User: The target is a MOSC domain-containing protein from Alphaproteobacteria.

Target sequence: MSSKAMGQETLDLGETMLPDRSAPPERKRALRLTGSATALYRTSGSGFETSQVPALELGFDGLAGDRHGGLTRRAGGREPWYKRGTEIRNERQVSLLSAEELGETAEILGIDEIRPEWVGANLLIAGIARLTFLPPRTLLMFEGGVTLKIDGDNAPCRAAGHAVARHYAGRADIPFAYVRAAKHRRGLVGWVEKPGRIEAGEAFEARVPEQWIYGS

Starting minibinder: GKEFTIDFGVDLESMSEDEIFDRAELYIKNNPEEFKLSPDVEDINFTILSVDPDEKTVEIFITNDNFQQ

A model of the two together, with the target as the first chain:
């Protein structure tokens, strides 16, 4: 039994449910899902776009030569609790997009497609519904032995909207509309837990952890 | 006073006004030189002028007396 004495815990839940100290928070069971990396991409140089490749070679520091590679990264506005430039663990080594979610975003925008390389993807994932909602600490265990660990969702930005708009003449609305259309559909960032090589088309098992929803 | 823009790089639409204010205050406190403030500033006097959810930025206006330069 894990409980706290009534009145010794103060908890601010925003809009104001005080917790029932006799019950644990909401629980979601662990899940095992199957998916595949149908296409793989990496930078072709110093530019913003990625290009399709047949395989990715991944070390503990991510993709060699990639601008998001490294065991560490420098804090910025995402981490306001640190001074900018503070060296921290790099949990954003790779970006993953959902084929299903890209299709949904394109449909909402009224365009034919959004190609992963336009928005800087490394892996195109198929077979996982609502990929962007996979929780932190989800493992993607590839058949070839690589494990990627999910850090979290990759929030859409106007820069990505401009990247899409460049391919659709007469659609000056897209950079603004993209941020709304891609909300919760922009995929994930993650890091290499177990190094190796991923081949295009390779299948994986996603291991979604048990979650206890703190503050529920 | 002076105007500044903070690029947080995260989804701001899901945040309350208080959360956005707290993030800005924390960022300024940890990076006073970016705002022309003394590193020993104790009180940060600022207001939120706008939130741009598309750019993930917040525009602020700082009224502190102890600006450097």
């Amino acid at each position: 039994m894990s409980s706290k004495a009534m009145g010794q815990e103060t908890l601010d839940l925003g809009e104001t449910m005080l917790p029932d100290r006799s019950a644990p928070p909401e629980r979601k069971r662990a899940l095992r899902l199957t998916g595949s990396a149908t296409a793989l991409y990496r930078t072709s140089g110093s530019g913003f776009e990625t290009s399709q490749v047949p395989a990715l070679e991944l070390g503990f520091d991510g993709l060699a030569g990639d601008r998001h590679g490294g065991l560490t990264r420098r804090a910025g506005g995402r981490e306001p609790w640190y001074k900018r430039g503070t060296e921290i663990r790099n949990e954003r080594q790779v970006s993953l997009l959902s084929a299903e979610e890209l299709g949904e975003t394109a449909e909402i925008l009224g365009i034919d497609e959004i190609r992963p390389e336009w928005v800087g993807a490394n892996l195109l994932i198929a077979g996982i519904a609502r990929l962007t909602f996979l929780p932190p600490r989800t493992l993607l265990m590839f058949e070839g032995g690589v494990t990627l660990k999910i850090d979290g969702d990759n929030a859409p930005c106007r820069a990505a909207g401009h990247a899409v708009a460049r391919h659709y003449a007469g659609r000056a609305d897209i950079p603004f509309a993209y941020v709304r259309a891609a909300k919760h559909r922009r995929g994930l960032v993650g890091w290499v837990e177990k190094p190796g090589r991923i081949e295009a088309g390779e299948a994986f098992e996603a291991r979604v952890p048990e979650q206890w929803i703190y503050g529920s | 006073g002076k105007e500044f823009t903070i690029d947080f790089g995260v989804d701001l639409e899901s945040m309350s006004e208080d959360e956005i204010f707290d993030r800005a205050e924390l960022y300024i406190k940890n990076n006073p030189e970016e705002f022309k403030l003394s590193p020993d500033v104790e009180d940060i006097n600022f207001t939120i002028l706008s939130v741009d959810p598309d750019e993930k930025t917040v525009e602020i206006f700082i009224t502190n007396d102890n600006f450097q330069q």

Every structure and outcome here is a computed prediction, not a measurement.

How does the binder mutation V10Y fare against the starting design?

Model: It is predicted to fare far worse. The binder's loop residue Val10 rests against target Arg78, and with tyrosine the binder cannot be placed reliably. The ring may be too large for this spot, so valine stays.

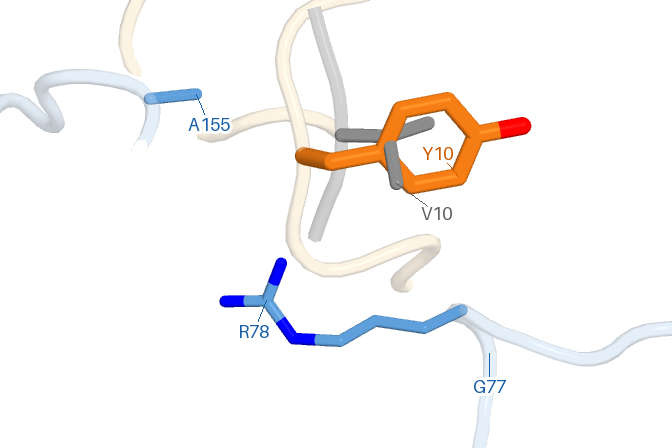
V10Y near target Gly77, Arg78 and Ala155, overlaid on the earlier pose, with the old side chain gray, the new one orange and the target blue. Here and below, any dashes link polar atoms that lie close in one sampled model; the discussion ignores those that don't recur across predictions.

User: Is binding enhanced by K56V?

Model: No, predicted binding is diminished. Lys56, on the binder's third strand, lies against target Ala155 and Cys157 and hydrogen bonds to the backbone of Pro156. Valine leaves the docking uncertain, perhaps because it lacks lysine's reach and amino group.

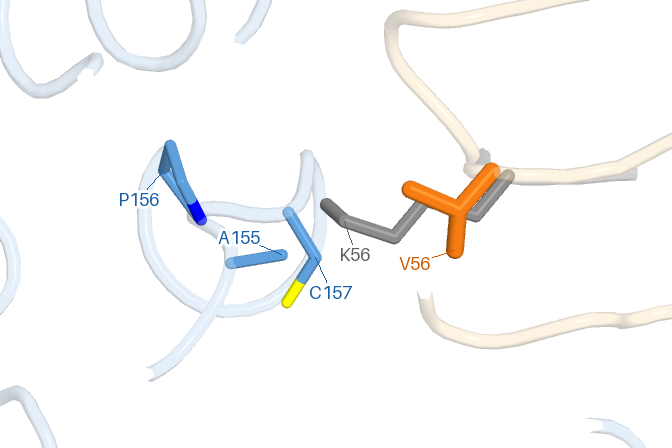
K56V with target Ala155, Pro156 and Cys157.

User: What does R23E do to binding?

Model: It greatly weakens predicted binding. Arg23, in the binder's first helix, hydrogen bonds to the target backbone at Arg78 and leans on Pro80. No dependable complex emerges with glutamate, whose charged side chain cannot donate such a bond.

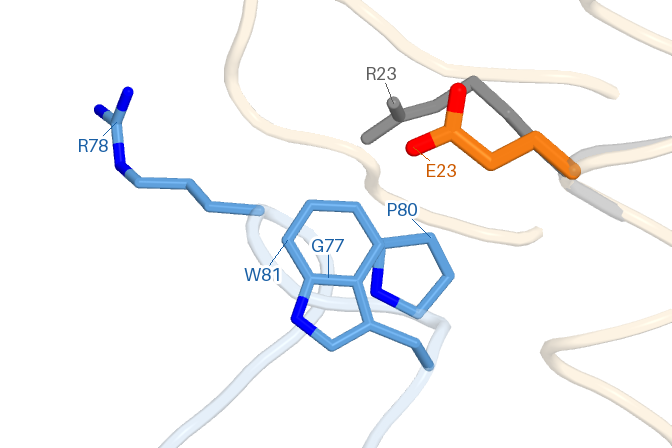
R23E overlaid on the earlier pose, with target Gly77, Arg78, Pro80 and Trp81.

User: Do E34Q and D54W together raise affinity?

Model: No, expected affinity falls sharply, and the binding position becomes unclear. The binder's loop residues Glu34 and Asp54 form salt bridges with target Arg84 and Arg158 respectively, and Asp54 also touches target Phe176. Both mutations remove a negative charge and tryptophan adds bulk, so either could be responsible.

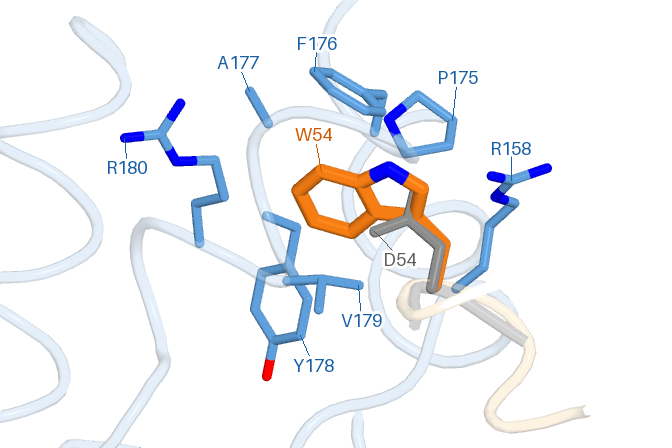
D54W overlaid on the earlier pose, with target residues including Arg158, Phe176 and Val179.

User: How does F8N with N31V compare with the best design so far?

Model: It fares far worse in the prediction, with no settled placement. In the binder's loops, Phe8 touches target Gly77 and pairs backbone to backbone with target Arg78, while Asn31 meets target Lys83 and hydrogen bonds to the target backbone at Arg84. Losing the ring at 8 or the amide at 31 could each matter.

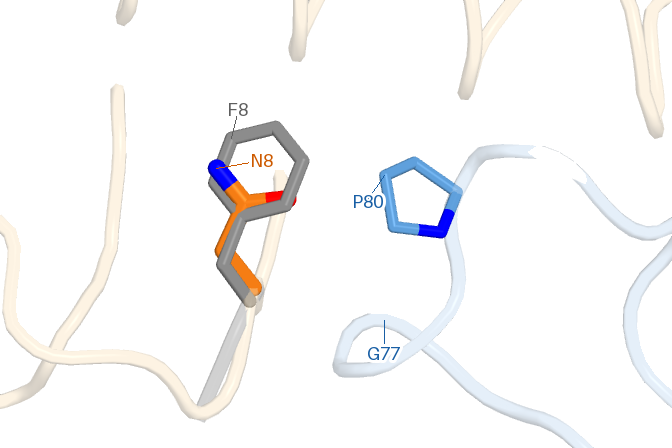
F8N overlaid on the earlier pose, with target Gly77 and Pro80.

User: Do V10W and Y27L enhance binding?

Model: No, modelled binding is greatly diminished, and the complex is uncertain. Tyr27, in the binder's first helix, sits against target Pro80 and hydrogen bonds to target Arg84, a bond leucine's side chain cannot make. Tryptophan also puts a large ring where binder Val10 meets target Arg78, echoing V10Y. The starting design remains the best so far.

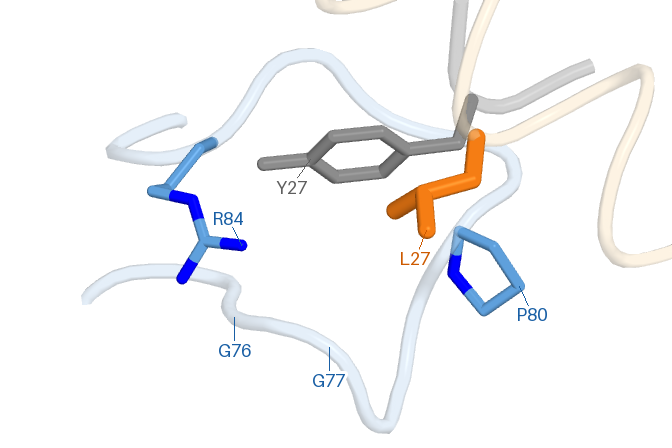
Y27L with target Gly76, Gly77, Pro80 and Arg84.

User: What does D54Y do to binding?

Model: It strengthens predicted binding and is carried forward. Binder position 54 gives up its salt bridge but still lies against target Arg158 and Phe176, and now reaches target Val179 and hydrogen bonds to Arg180. The broader contact seems to outweigh the lost charge.

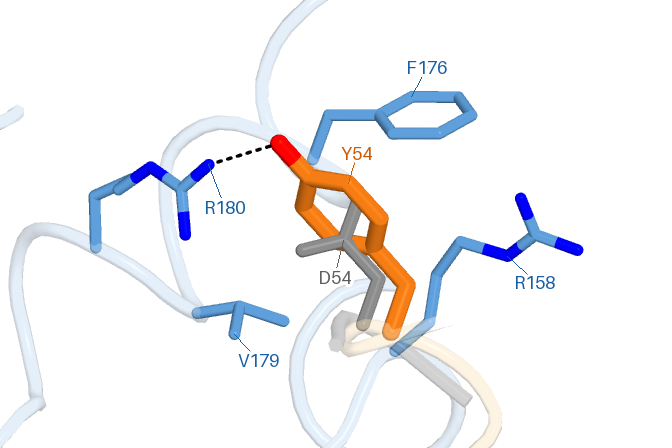
D54Y with target Arg158, Phe176, Val179 and Arg180.

User: Is D11N plus E55N a gain in affinity?

Model: No, computed affinity drops steeply, and no clear binding mode remains. In the binder's loops, Asp11 only grazes target Ala155 and Lys183, whereas Glu55 lies along target Arg158 in a salt bridge. Neutralizing that bridge is a plausible cause, though this step does not isolate it.

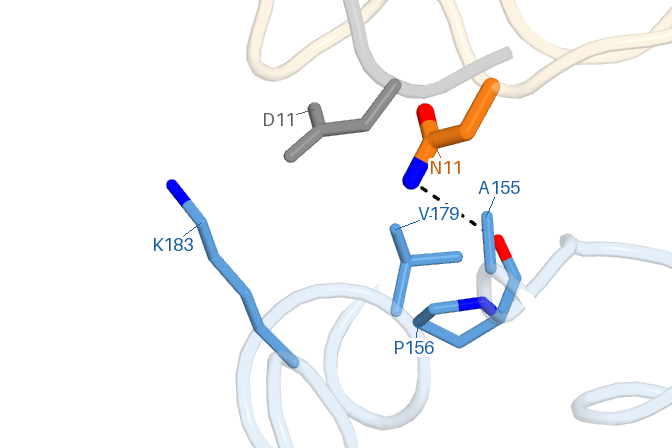
D11N with target Ala155, Pro156, Val179 and Lys183.

User: How does the combination of F8S, Y27M and E33Q fare?

Model: It is predicted to fare far worse, without a trustworthy fit. The binder loses the Phe8 ring beside target Gly77, the Tyr27 side chain that engages target Pro80 and Arg84, and the Glu33 loop charge that pairs with target Lys83. Their effects cannot be separated.

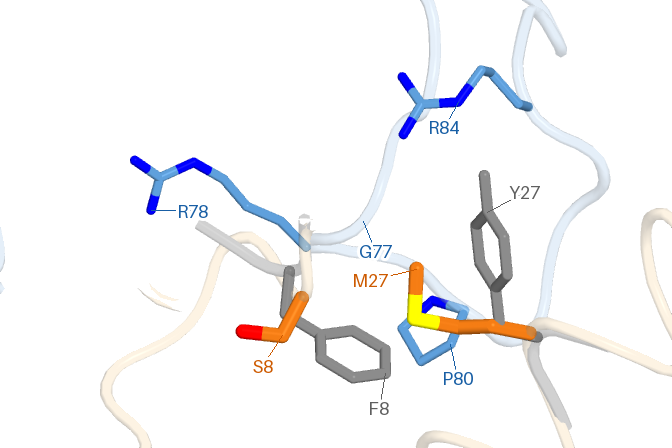
F8S and Y27M overlaid on the earlier pose, with target Gly77, Arg78, Pro80 and Arg84.

User: Is binding enhanced by G9Q with D18S?

Model: Yes, predicted binding is enhanced, and both are kept. The binder's loop residue Gly9 offers only a backbone hydrogen bond to target Arg78. Glutamine instead rests against that arginine and hydrogen bonds to the target backbone at Gly77. Position 18, in the binder's first helix, has no stable target contact before or after, so Gln9 is the likelier contributor, though neither is tested alone.

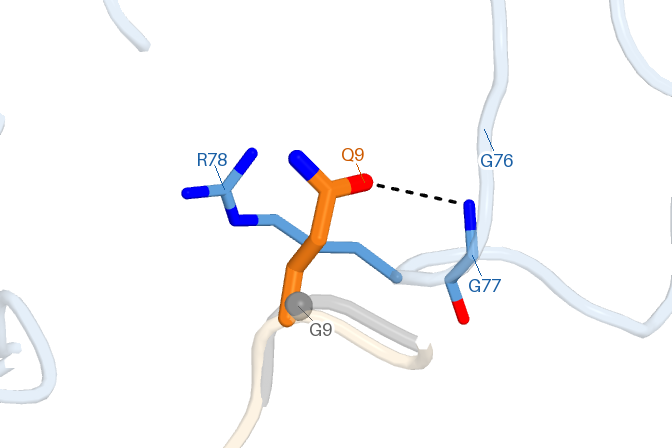
G9Q with target Gly76, Gly77 and Arg78.

User: What does E13T do to binding?

Model: Nothing notable; predicted binding holds steady. The binder's loop residue Glu13 forms salt bridges with target Arg180 and Lys183, while threonine just hydrogen bonds to Lys183. Binder Ser14 gains a hydrogen bond to that lysine and binder Tyr27 meets target Gly77, which may compensate. Glu13 stays.

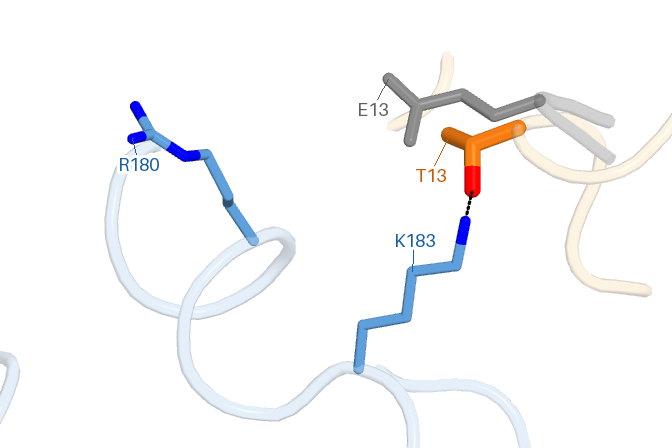
E13T with target Arg180 and Lys183.

User: Do R23D and E33D improve affinity?

Model: No, they greatly reduce expected affinity. Binder Asp23 still touches target Pro80 but loses arginine's hydrogen bonds to the target backbone at Gly77 and Arg78. Binder Phe8 shifts from target Gly77 to Pro80, which binder Leu26 no longer reaches. Since binder Asp33 preserves the salt bridge with target Lys83, position 23 is the likelier cause.

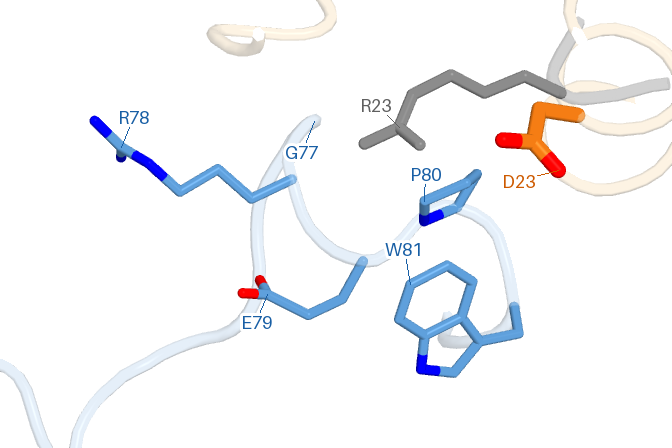
R23D with target Gly77, Arg78, Glu79, Pro80 and Trp81.

User: How does K56Y compare with the best design so far?

Model: It fares far worse in the prediction, and the binder's placement becomes doubtful. As with valine, the result suggests that the slender lysine is particularly suited to lying along target Ala155 and Cys157 while bonding to the backbone of Pro156.

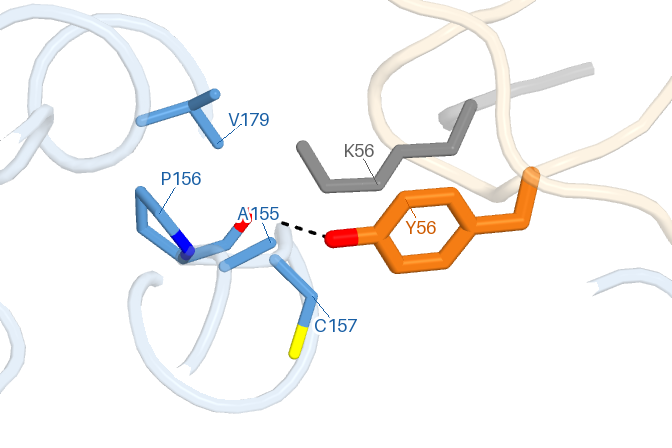
K56Y with target Ala155, Pro156, Cys157 and Val179.

User: Do R23K and L26M enhance binding?

Model: No, modelled binding is diminished, and neither is kept. Both binder helix positions still touch target Pro80, and Met26 adds contact with target Trp81. Binder Lys23, however, lacks the bonds to the target backbone at Gly77 and Arg78. Positive charge alone probably cannot replace arginine's branched hydrogen-bonding tip, although methionine may share the blame.

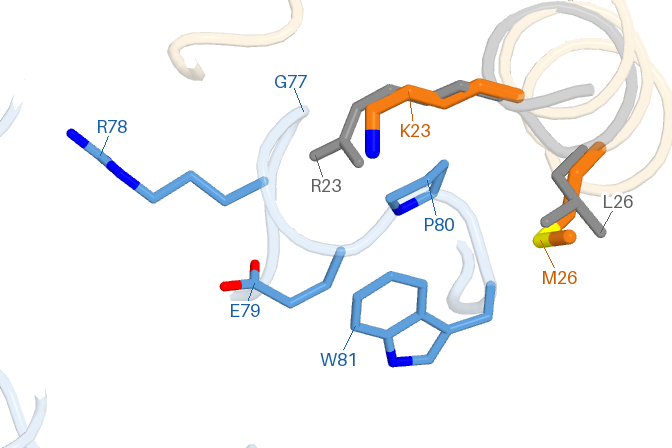
R23K and L26M with target Gly77, Arg78, Glu79, Pro80 and Trp81.

User: What does S14E do to binding?

Model: It strengthens predicted binding and is carried forward. The binder's loop residue Ser14 has no lasting target contact, whereas glutamate forms a salt bridge with target Lys183, a likely source of the gain. Binder Phe8 also picks up target Pro80, and binder Asn30 hydrogen bonds to the target backbone at Trp81.

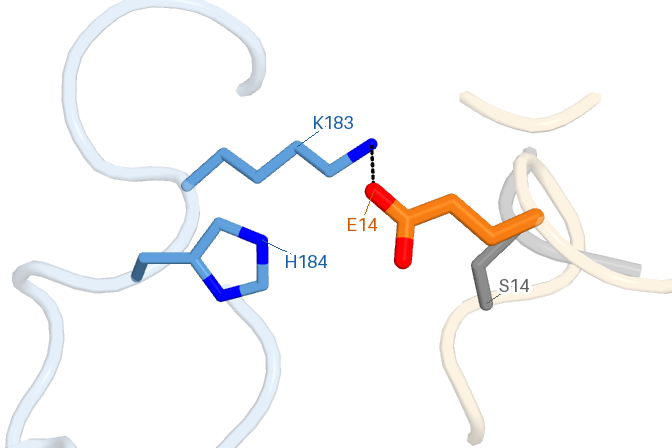
S14E with target Lys183 and His184.

User: Do D22E, P53T and Y54Q together raise affinity?

Model: Yes, computed affinity improves, and all three are kept. By this step, binder Tyr54 rests only on target Val179. Glutamine lies against target Arg158, Phe176 and Val179, hydrogen bonding to Arg158 and the Phe176 backbone. Before and after, binder helix position 22 has no stable target contact and loop position 53 merely brushes target Val179. Elsewhere, binder Leu26 gains target Trp81 and binder Phe8 loses target Pro80. The contacts point to Gln54, but its share is not isolated.

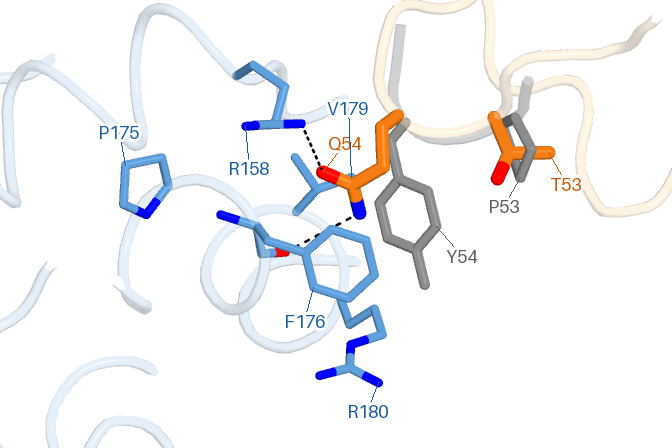
Y54Q and P53T with target Arg158, Pro175, Phe176, Val179 and Arg180.

User: How does F8K fare?

Model: It is predicted to fare far worse, with no reliable docking. Binder Phe8 now holds the target only through a backbone hydrogen bond with Arg78, which lysine could also make, so the contacts do not explain the loss. The ring may help shape the binder's loop.

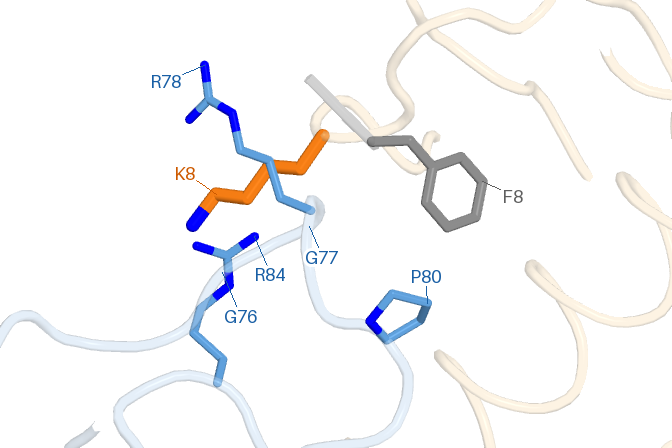
F8K overlaid on the earlier pose, with target Gly76, Gly77, Arg78, Pro80 and Arg84.

User: Is binding enhanced by F8A, E14T and N31Q together?

Model: No, predicted binding is greatly diminished, and the arrangement is unresolved. The binder loses the Phe8 ring and the Glu14 charge that pairs with target Lys183, and its side chain at 31 lengthens beside target Lys83 and Arg84. Any of these could contribute.

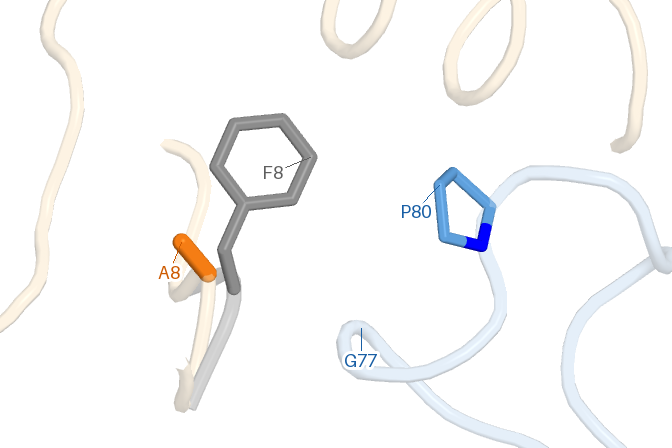
F8A overlaid on the earlier pose, with target Gly77 and Pro80.

User: Which design is best overall?

Model: The one carrying G9Q, S14E, D18S, D22E, P53T and D54Q. It is predicted to bind far better than the start, with a confidently modelled interface.

Its sequence: GKEFTIDFQVDLEEMSESEIFERAELYIKNNPEEFKLSPDVEDINFTILSVDTQEKTVEIFITNDNFQQ

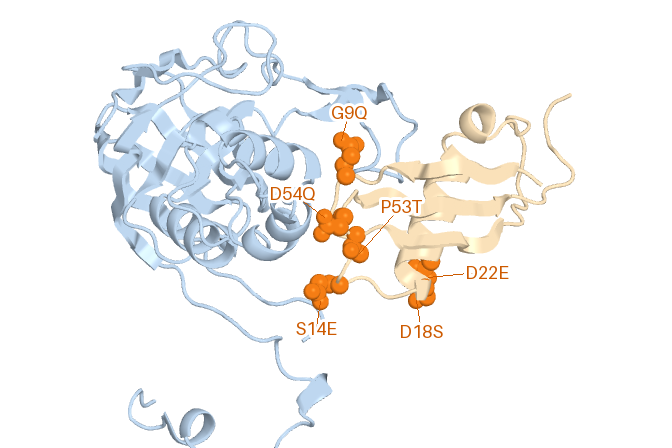
The whole final complex, with the target pale blue, the binder pale orange and side chains that differ from the start as orange spheres.

User: What does this target want from a binder?

Model: The predictions favor a binder that hydrogen bonds to the backbone of the target loop from Gly77 to Arg84 and covers its Pro80. The binder does this with Gln9, Arg23, Leu26, Tyr27, Asn30 and Asn31, alongside an aromatic Phe8 and a compact Val10.

They also favor acidic side chains facing the target's positive ones: binder Asp11, Glu13 and Glu14 at target Lys183, and binder Glu33, Glu34 and Glu55 at target Lys83, Arg84 and Arg158 respectively. Not every such charge is needed. Binder position 13 tolerates threonine, and position 54 does better with a neutral side chain that both packs and hydrogen bonds, such as tyrosine or the best design's glutamine. Binder position 56 prefers lysine, which reaches the target backbone at Pro156.

On the binder, the predictions argue against large rings at position 10 and against replacing Phe8, Arg23 or Lys56. Changing Tyr27 or Asn31, placing tryptophan at 54, or neutralizing the acids at 11, 33, 34 or 55 also looks risky, though that evidence comes only from combined mutations.